The target is a cyclase from Micrococcaceae, or possibly one domain of it. Its binding site is mostly helical, and combines a patch of nonpolar side chains with several acidic residues and an arginine.

The target sequence is: MAFSLVLHRVADYDAWRTVYDSVAEAEKDAGVTDQSVHRMADDPDNVLVIHHFNTVAAAKAFFDNPDLKDAMQRAGVQGEPRIEFFE

The binder is a 120-residue nanobody (VHH), which starts as: EVQLVESGGGLVQPGRSLTLSCAASGFKIYLSTLGWYRQAPGKQRELVAAIFGGLTKYIDSVRGRFTISRDNAKNSIYLQMNSLRPEDTALYYCARELLDPDTGEPYYYWGQGTQVTVSS

Backbone model:
């Protein structure tokens, strides 16, 4: 079992959430087995996303996709997201 | 290598329908921003419809007549064109749009195009 942690600021949470929700089925095709979204309590435009995978290798492959980086940019993610992998 | 191959164009009478297909290779389309563009003689290439995830966008002149769709299993997008008009005559291109991570400016991978001619 594995999961990834993605922390990034978004320009507009509702706009970001609309895009995020629109790709949810596509993420299952890429190996995401579960997911959750969390807003930072003191800074709610700073968003934590947790994605679950069967393996760390699957998690890393998901985040190596250049279309994912593009999708984050289109969704209004600001700056470079922090991405970490856990077992 | 990224490739986009369009098909389904042809000569049709006004009021009829066509379905365009675009098969992608060299990448998986499920997170891609993809679209159909068209270029009539003497005009600039223009967006017709775009799809990203479950989100779609259309120019006003085709809204309600054209439908873009995606089939992730076939790695393809489609454009259903209903109620065709002579002004829809153009070379139709499939494109993958990416944003430059430094500048935010779009850049594209283009297909070869498929001709649609609507004439009585």
């Amino acid at each position: 079992m594995a999961f990834s942690l993605v922390l990034h600021r978004v320009a507009d949470y509702d706009a970001w959430r609309t895009v995020y929700d629109s790709v949810a089925e596509a993420e299952k095709d890429a190996g995401v087995t579960d997911q959750s979204v969390h807003r930072m309590a003191d800074d709610p435009d700073n968003v934590l996303v947790i994605h679950h995978f069967n393996t760390v290798a699957a998690a890393k492959a998901f985040f190596d996709n250049p279309d994912l980086k593009d999708a984050m940019q289109r969704a209004g993610v600001q700056g470079e997201p922090r991405i970490e992998f856990f077992e | 290598e990224v490739q986009l191959v369009e098909s389904g164009g042809g000569l049709v009478q006004p009021g009829r329908s066509l379905t365009l297909s675009c098969a992608a290779s060299g990448f998986k389309i499920y997170l891609s921003t993809l679209g159909w563009y068209r270029q009539a003689p003497g005009k600039q290439r223009e967006l017709v419809a775009a799809i990203f995830g479950g989100l779609t966008k259309y120019i006003d002149s085709v809204r309600g007549r054209f439908t873009i769709s995606r089939d992730n299993a076939k790695n393809s997008i489609y454009l259903q064109m209903n109620s065709l008009r002579p002004e829809d005559t153009a070379l139709y291109y499939c494109a993958r749009e990416l944003l430059d991570p430094d500048t935010g400016e779009p850049y594209y991978y283009w297909g070869q195009g498929t001709q649609v001619t609507v004439s009585s």

Residues are numbered sequentially along each chain, not by an antibody scheme. All structures and effects on binding described here are computed, and none has been tested by experiment.

The site spans two stretches of the target, Val19 to Ala30 and Phe62 to Arg74. Of the nanobody's three binding loops, CDR1 and CDR2 reach both stretches, while CDR3 lies along the second. Each mutant carries one or two swaps in the binder and is compared with the reference, the best design up to that point.

The first mutant combines p.Leu31Ile in CDR1 with p.Gly53Glu in CDR2. Leu31 rests against target Val23, Asp67 and Leu68, while Gly53 only grazes target Ser22 and Val23. Under these swaps, predicted affinity goes down. No reliable pose emerges, so contacts cannot explain the loss. The branch near the isoleucine backbone may fit poorly, or there may be little room for a glutamate.

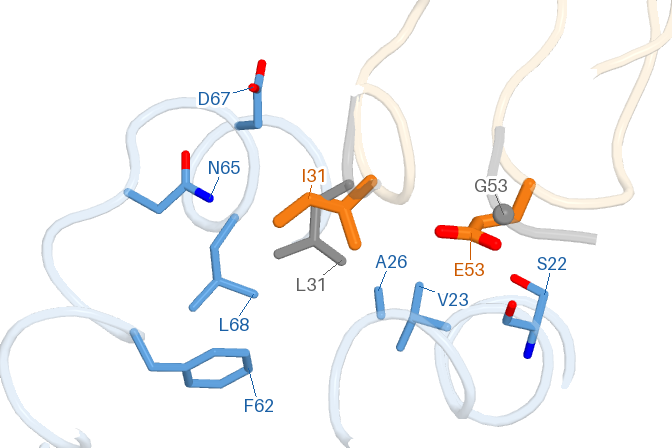
Swaps p.Leu31Ile and p.Gly53Glu near target Ser22, Val23, Asp67 and Leu68, with old side chains gray, new ones orange and target residues blue. Throughout, dashed lines are the polar contacts of just the one model drawn; a bond that most other predictions lack is treated as absent in the text.

The swap p.Thr33Glu replaces a CDR1 threonine that lies against target Arg74 and hydrogen-bonds to it. With it in place, modelled binding is about the same as for the reference. Glu33 forms a salt bridge with Arg74, but neighbouring contacts shift, and binder Ser32 loses its hydrogen bond to target Asp67. The gains and losses plausibly cancel.

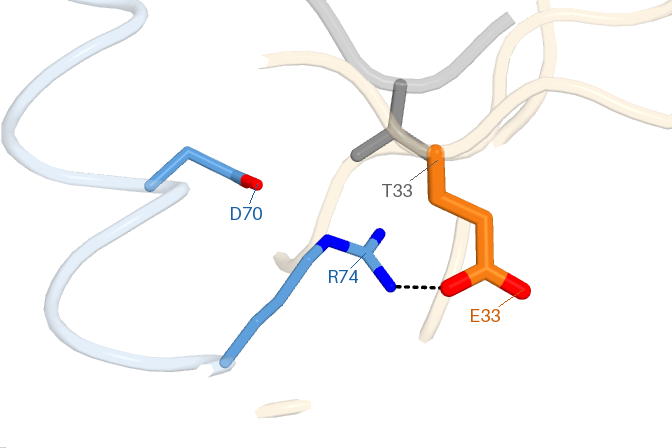
The swap p.Thr33Glu beside target Asp70 and Arg74.

Another mutant pairs p.Ser32Asp with p.Phe52Leu. Ser32 hydrogen-bonds to target Asp67, and Phe52 in CDR2 covers target Val19, Val23 and Ala71. When evaluated, the pair is predicted to hurt binding severely. The binder cannot be placed with confidence. A carboxylate facing Asp67 could be repelled, and leucine could cover the nonpolar patch less fully, but this mutant does not separate the two effects.

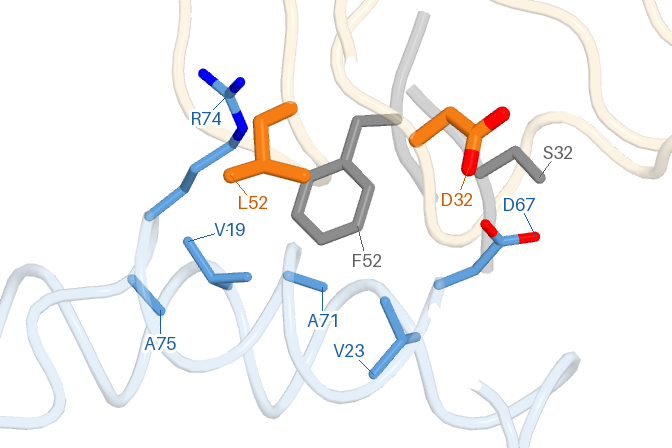
Swaps p.Ser32Asp and p.Phe52Leu with target Val19, Val23, Asp67 and Ala71.

In CDR2, p.Leu55Ile alters a residue that leans on target Ser22. The computed outcome is no real change in binding. Ile55 contacts target Val19 instead, apparently trading one modest contact for another of similar worth.

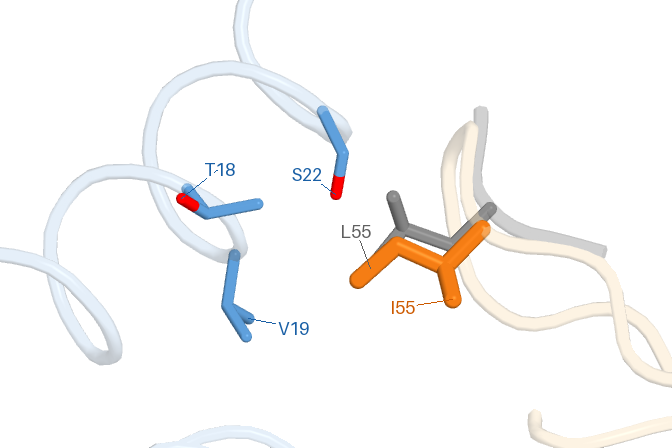
The swap p.Leu55Ile near target Thr18, Val19 and Ser22.

The next mutant carries p.Leu31Phe and p.Gly104Tyr. Leu31 sits on target Val23, Asp67 and Leu68, whereas Gly104 in CDR3 scarcely reaches target Gln73. Together, the swaps are expected to leave the binder about as potent as the reference. Phe31 keeps the leucine's partners and adds target Ala26, Glu27 and Phe62. Tyr104 remains marginal, and binder Leu99 loses contact with Gln73. The ring seems to fit, yet its wider reach brings no net benefit in this pairing, and neither swap is retained.

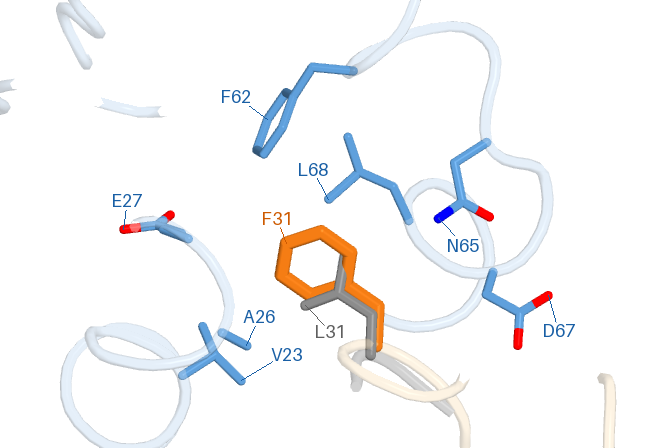
The swap p.Leu31Phe among target Val23, Ala26, Glu27, Phe62, Asp67 and Leu68.

The swap p.Asp100Ser changes a CDR3 residue joined to target Gln73 by a backbone hydrogen bond. Under this swap, predicted affinity holds steady. Ser100 merely brushes Gln73, which suggests that neither the bond nor the negative charge contributes much.

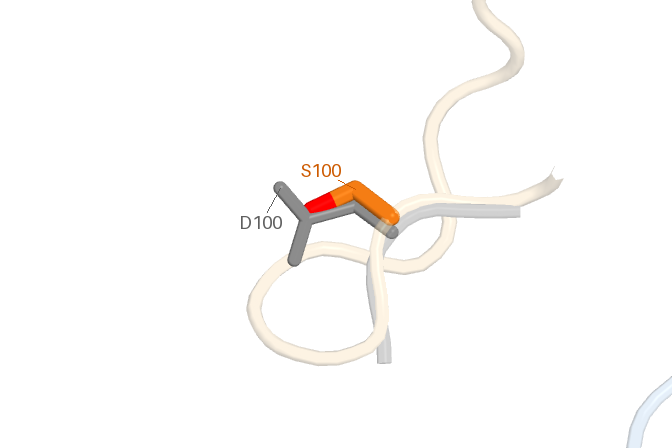
The swap p.Asp100Ser, with no target residue near enough to be drawn.

Two loops change with p.Tyr30Trp and p.Leu99Phe. Tyr30 in CDR1 lies over target Ala26 and Ala30. Leu99 in CDR3 contacts target Gln73 and Arg74 and has a backbone hydrogen bond to target Asp70. With both in place, modelled binding is weaker than for the reference. There is no dependable pose to inspect, although either larger ring could be hard to accommodate against its helix.

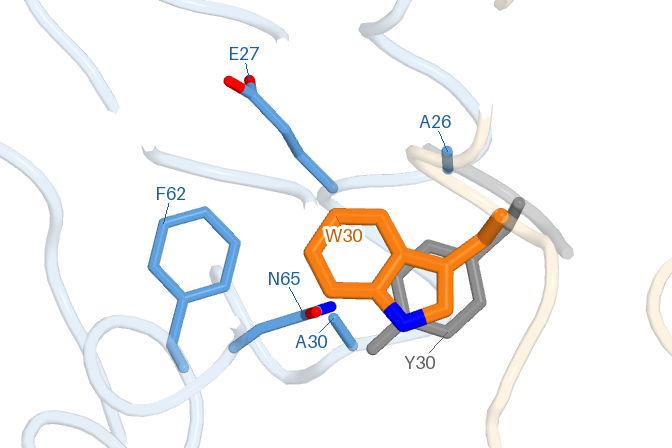
The swap p.Tyr30Trp near target Ala26, Glu27, Ala30 and Phe62.

The adjacent swaps p.Leu98Val and p.Leu99Tyr affect the leucine resting on target Asp70 and its neighbour against target Gln73 and Arg74. On evaluation, they are predicted to hurt binding. The pose is again uncertain, leaving the cause open. A shorter side chain at 98 or a bulkier one at 99 might disturb the seating of CDR3.

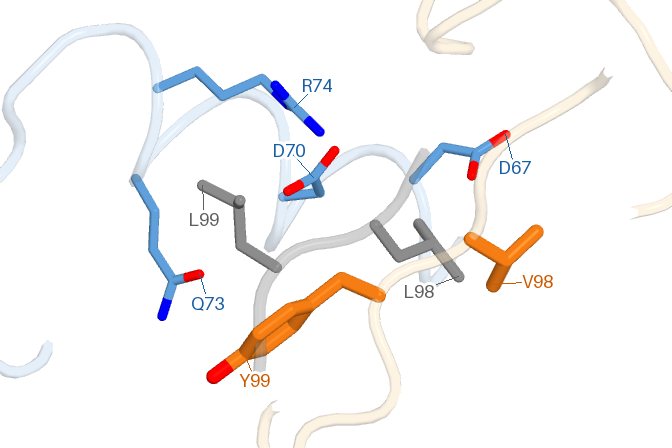
Swaps p.Leu98Val and p.Leu99Tyr with target Asp67, Asp70, Gln73 and Arg74.

In the following mutant, p.Tyr30Phe removes the hydroxyl from the ring over target Ala26 and Ala30, and p.Asp100Lys reverses the charge beside target Gln73. The computed outcome is essentially unchanged binding. Phe30 keeps both alanine contacts and adds target Phe62, while Lys100 hardly meets Gln73. The hydroxyl appears dispensable, and position 100 again looks tolerant.

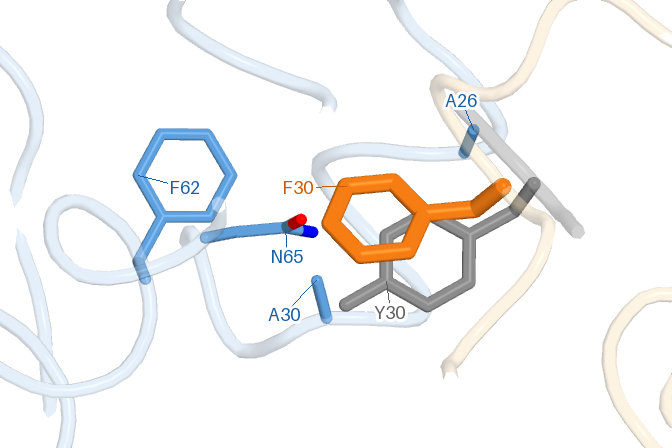
The swap p.Tyr30Phe near target Ala26, Ala30 and Phe62.

The pair p.Tyr30Arg and p.Leu99Asp puts charges in place of the ring on the target's two alanines and the leucine against its Gln73 and Arg74. These swaps are expected to render the binder far less potent than the reference. No trustworthy pose is obtained. Alanines offer an arginine no charge partner, and Asp99 might be repelled by target Asp70, so either swap could be responsible.

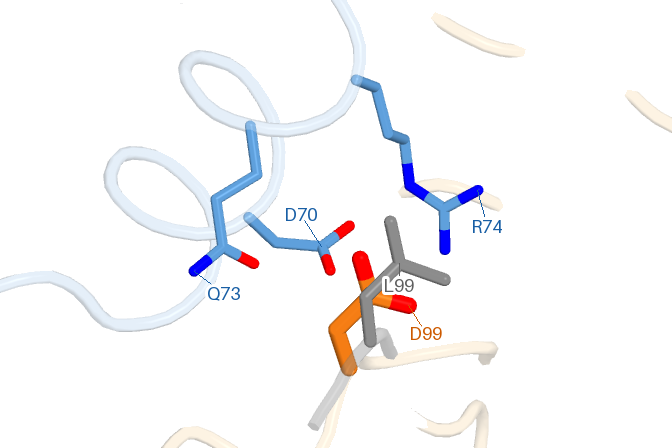
The swap p.Leu99Asp beside target Asp70, Gln73 and Arg74.

With the starting design still the reference, p.Leu31Phe is now combined with p.Thr33Tyr. Leu31 contacts target Val23, Asp67 and Leu68, and Thr33 hydrogen-bonds to target Arg74. Under these swaps, predicted affinity goes up, and the mutant becomes the reference. Phe31 again extends to target Ala26, Glu27 and Phe62. Tyr33 lies against Arg74 without the hydrogen bond, binder Phe52 exchanges target Val23 for Arg74, and binder Tyr30 gains target Asp29. Aromatic rings interact favourably with arginine, which may explain the gain. The earlier neutral result with Phe31 points toward Tyr33 or the combination, but Tyr33 is not tested alone.

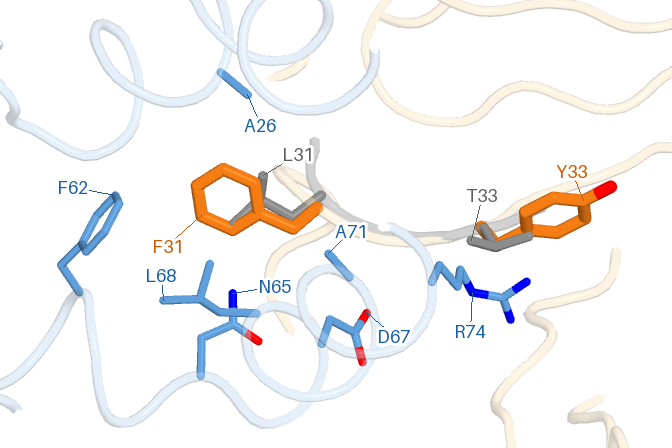
Swaps p.Leu31Phe and p.Thr33Tyr with target Ala26, Phe62, Asp67, Leu68 and Arg74.

On this background, p.Leu98Arg replaces the CDR3 leucine that rests on target Asp70. With it in place, modelled binding is stronger than for the reference. Arg98 keeps that contact, reaches target Pro66 and forms salt bridges with both target Asp67 and Asp70. Binder Leu99 also settles against Asp70, while binder Asp100 loses its backbone bond to target Gln73. A long, positive side chain probably complements the two carboxylates as leucine cannot. Arg98 joins Phe31 and Tyr33 in the new reference.

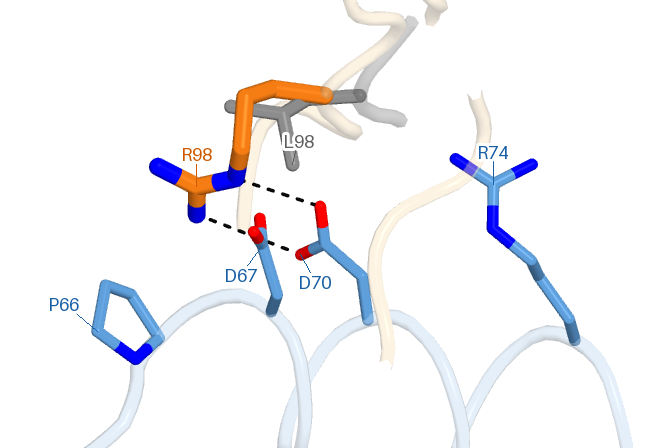
The swap p.Leu98Arg near target Pro66, Asp67 and Asp70.

One position earlier, p.Glu97Tyr replaces a glutamate that holds target Arg74 through a salt bridge and a backbone hydrogen bond. When evaluated, it is predicted to hurt binding greatly. Tyr97 keeps the backbone bond and lies against Arg74, but the salt bridge is gone, and binder Phe52 slips from Arg74 back to target Val23. The negative charge seems to be what matters here, even though a tyrosine at position 33 suits the same arginine.

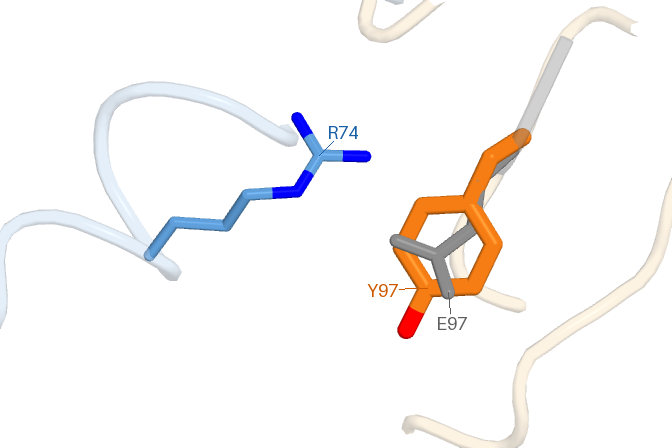
The swap p.Glu97Tyr beside target Arg74.

The next mutant unites p.Ser32Asp and p.Asp100Ser. Ser32 hydrogen-bonds to target Asp67, while Asp100 now only skims target Gln73. The computed outcome is a large loss of binding. Asp32 places its negative charge close to Asp67, the contacts of binder Tyr30 and Phe31 shift, and Ser100 has no stable partner. Because p.Asp100Ser alone is neutral in the starting design, repulsion at position 32 is the likelier cause, consistent with the other mutant containing Asp32.

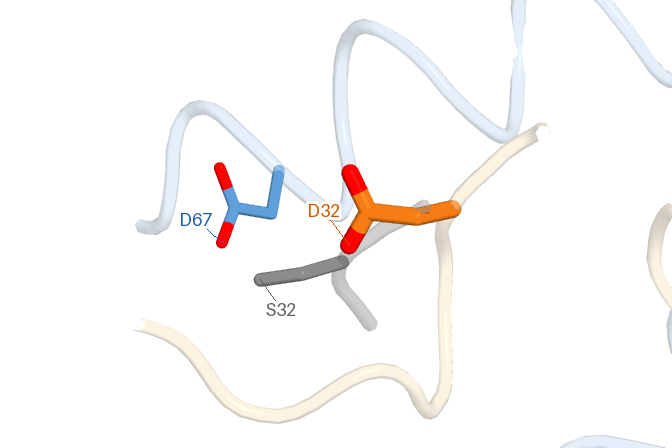
The swap p.Ser32Asp beside target Asp67.

The swap p.Phe31Ser removes a ring that, in the reference, touches target Val23, Ala26, Glu27, Ala30, Phe62, Asp67 and Leu68. It is expected to render the binder much less potent. Ser31 and binder Tyr30 each hydrogen-bond to target Asn65, but the ring's packing disappears, along with packing by other binder residues against target Asp29 and Pro66. The new polar bonds apparently cannot replace a large nonpolar group bridging both stretches of the site.

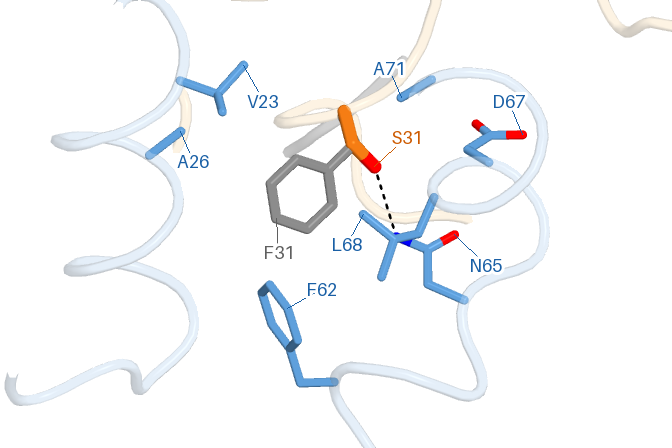
The swap p.Phe31Ser among target Val23, Ala26, Phe62, Asn65 and Leu68.

In CDR2, p.Gly54Thr adds a side chain to a residue whose backbone hydrogen-bonds to the backbone of target Ser22. Under this swap, predicted affinity holds steady, and the reference is kept. Thr54 preserves the bond and also leans on Ser22, while binder Phe52 trades target Arg74 for Val23. A bond between backbones needs no particular side chain, which may account for the tolerance.

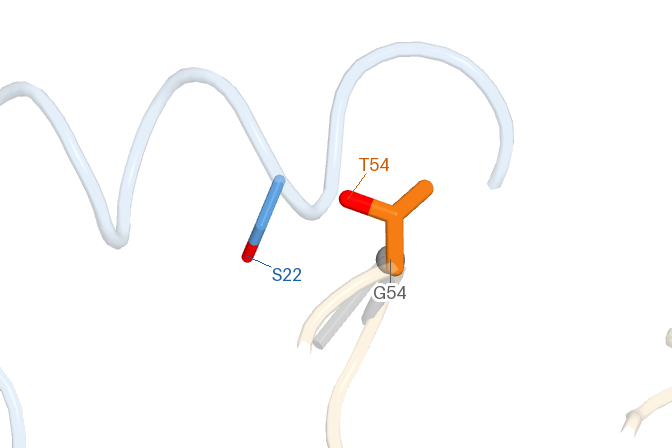
The swap p.Gly54Thr beside target Ser22.

The swap p.Phe31Lys puts a flexible, charged side chain in place of the ring lodged among target Val23, Ala26, Phe62 and Leu68. With it in place, modelled binding is far weaker than for the reference. No reliable pose is available to show why. Despite the nearby target Glu27 and Asp67, this spot probably calls for nonpolar bulk, as the serine result also suggests.

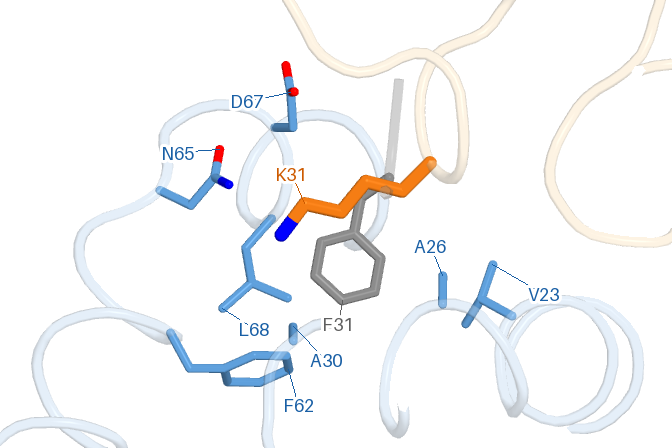
The swap p.Phe31Lys among target Val23, Ala26, Phe62, Asp67 and Leu68.

The best design overall carries p.Leu31Phe, p.Thr33Tyr and p.Leu98Arg. It is predicted to bind far better than the starting nanobody, and its interface is modelled with confidence. Beyond the loops, its framework residue Asn72 hydrogen-bonds to target Asp29.

Its sequence is: EVQLVESGGGLVQPGRSLTLSCAASGFKIYFSYLGWYRQAPGKQRELVAAIFGGLTKYIDSVRGRFTISRDNAKNSIYLQMNSLRPEDTALYYCARERLDPDTGEPYYYWGQGTQVTVSS

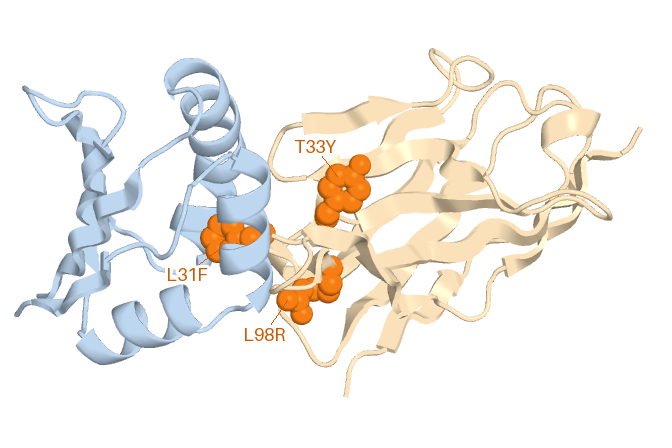
The whole final complex, with the target pale blue, the binder pale orange and the side chains that differ from the start as orange spheres.

Taken together, the predictions favour a binder that answers three features of this target. The nonpolar patch around target Val23, Ala26, Phe62 and Leu68 calls for a large hydrophobic residue at binder position 31, where phenylalanine reaches furthest, although its gain appears only alongside Tyr33. The target's acidic pair, Asp67 and Asp70, is well matched by binder Arg96 and Arg98 and a neutral hydrogen-bonding Ser32. Target Arg74 is best served by a negative charge at binder position 97, with the rings of Tyr33 and Phe52 against it.

Binder positions 54, 55 and 100 accept the swaps tried without predicted benefit, and position 30 appears to take either tyrosine or phenylalanine. Leu99 and Phe52 are prudent to keep, though they are changed only together with other residues. The predictions weigh most heavily against a small polar or positively charged residue at 31, an acid at 32 and the loss of the acid at 97, and against introducing charges at 30 and 99 together.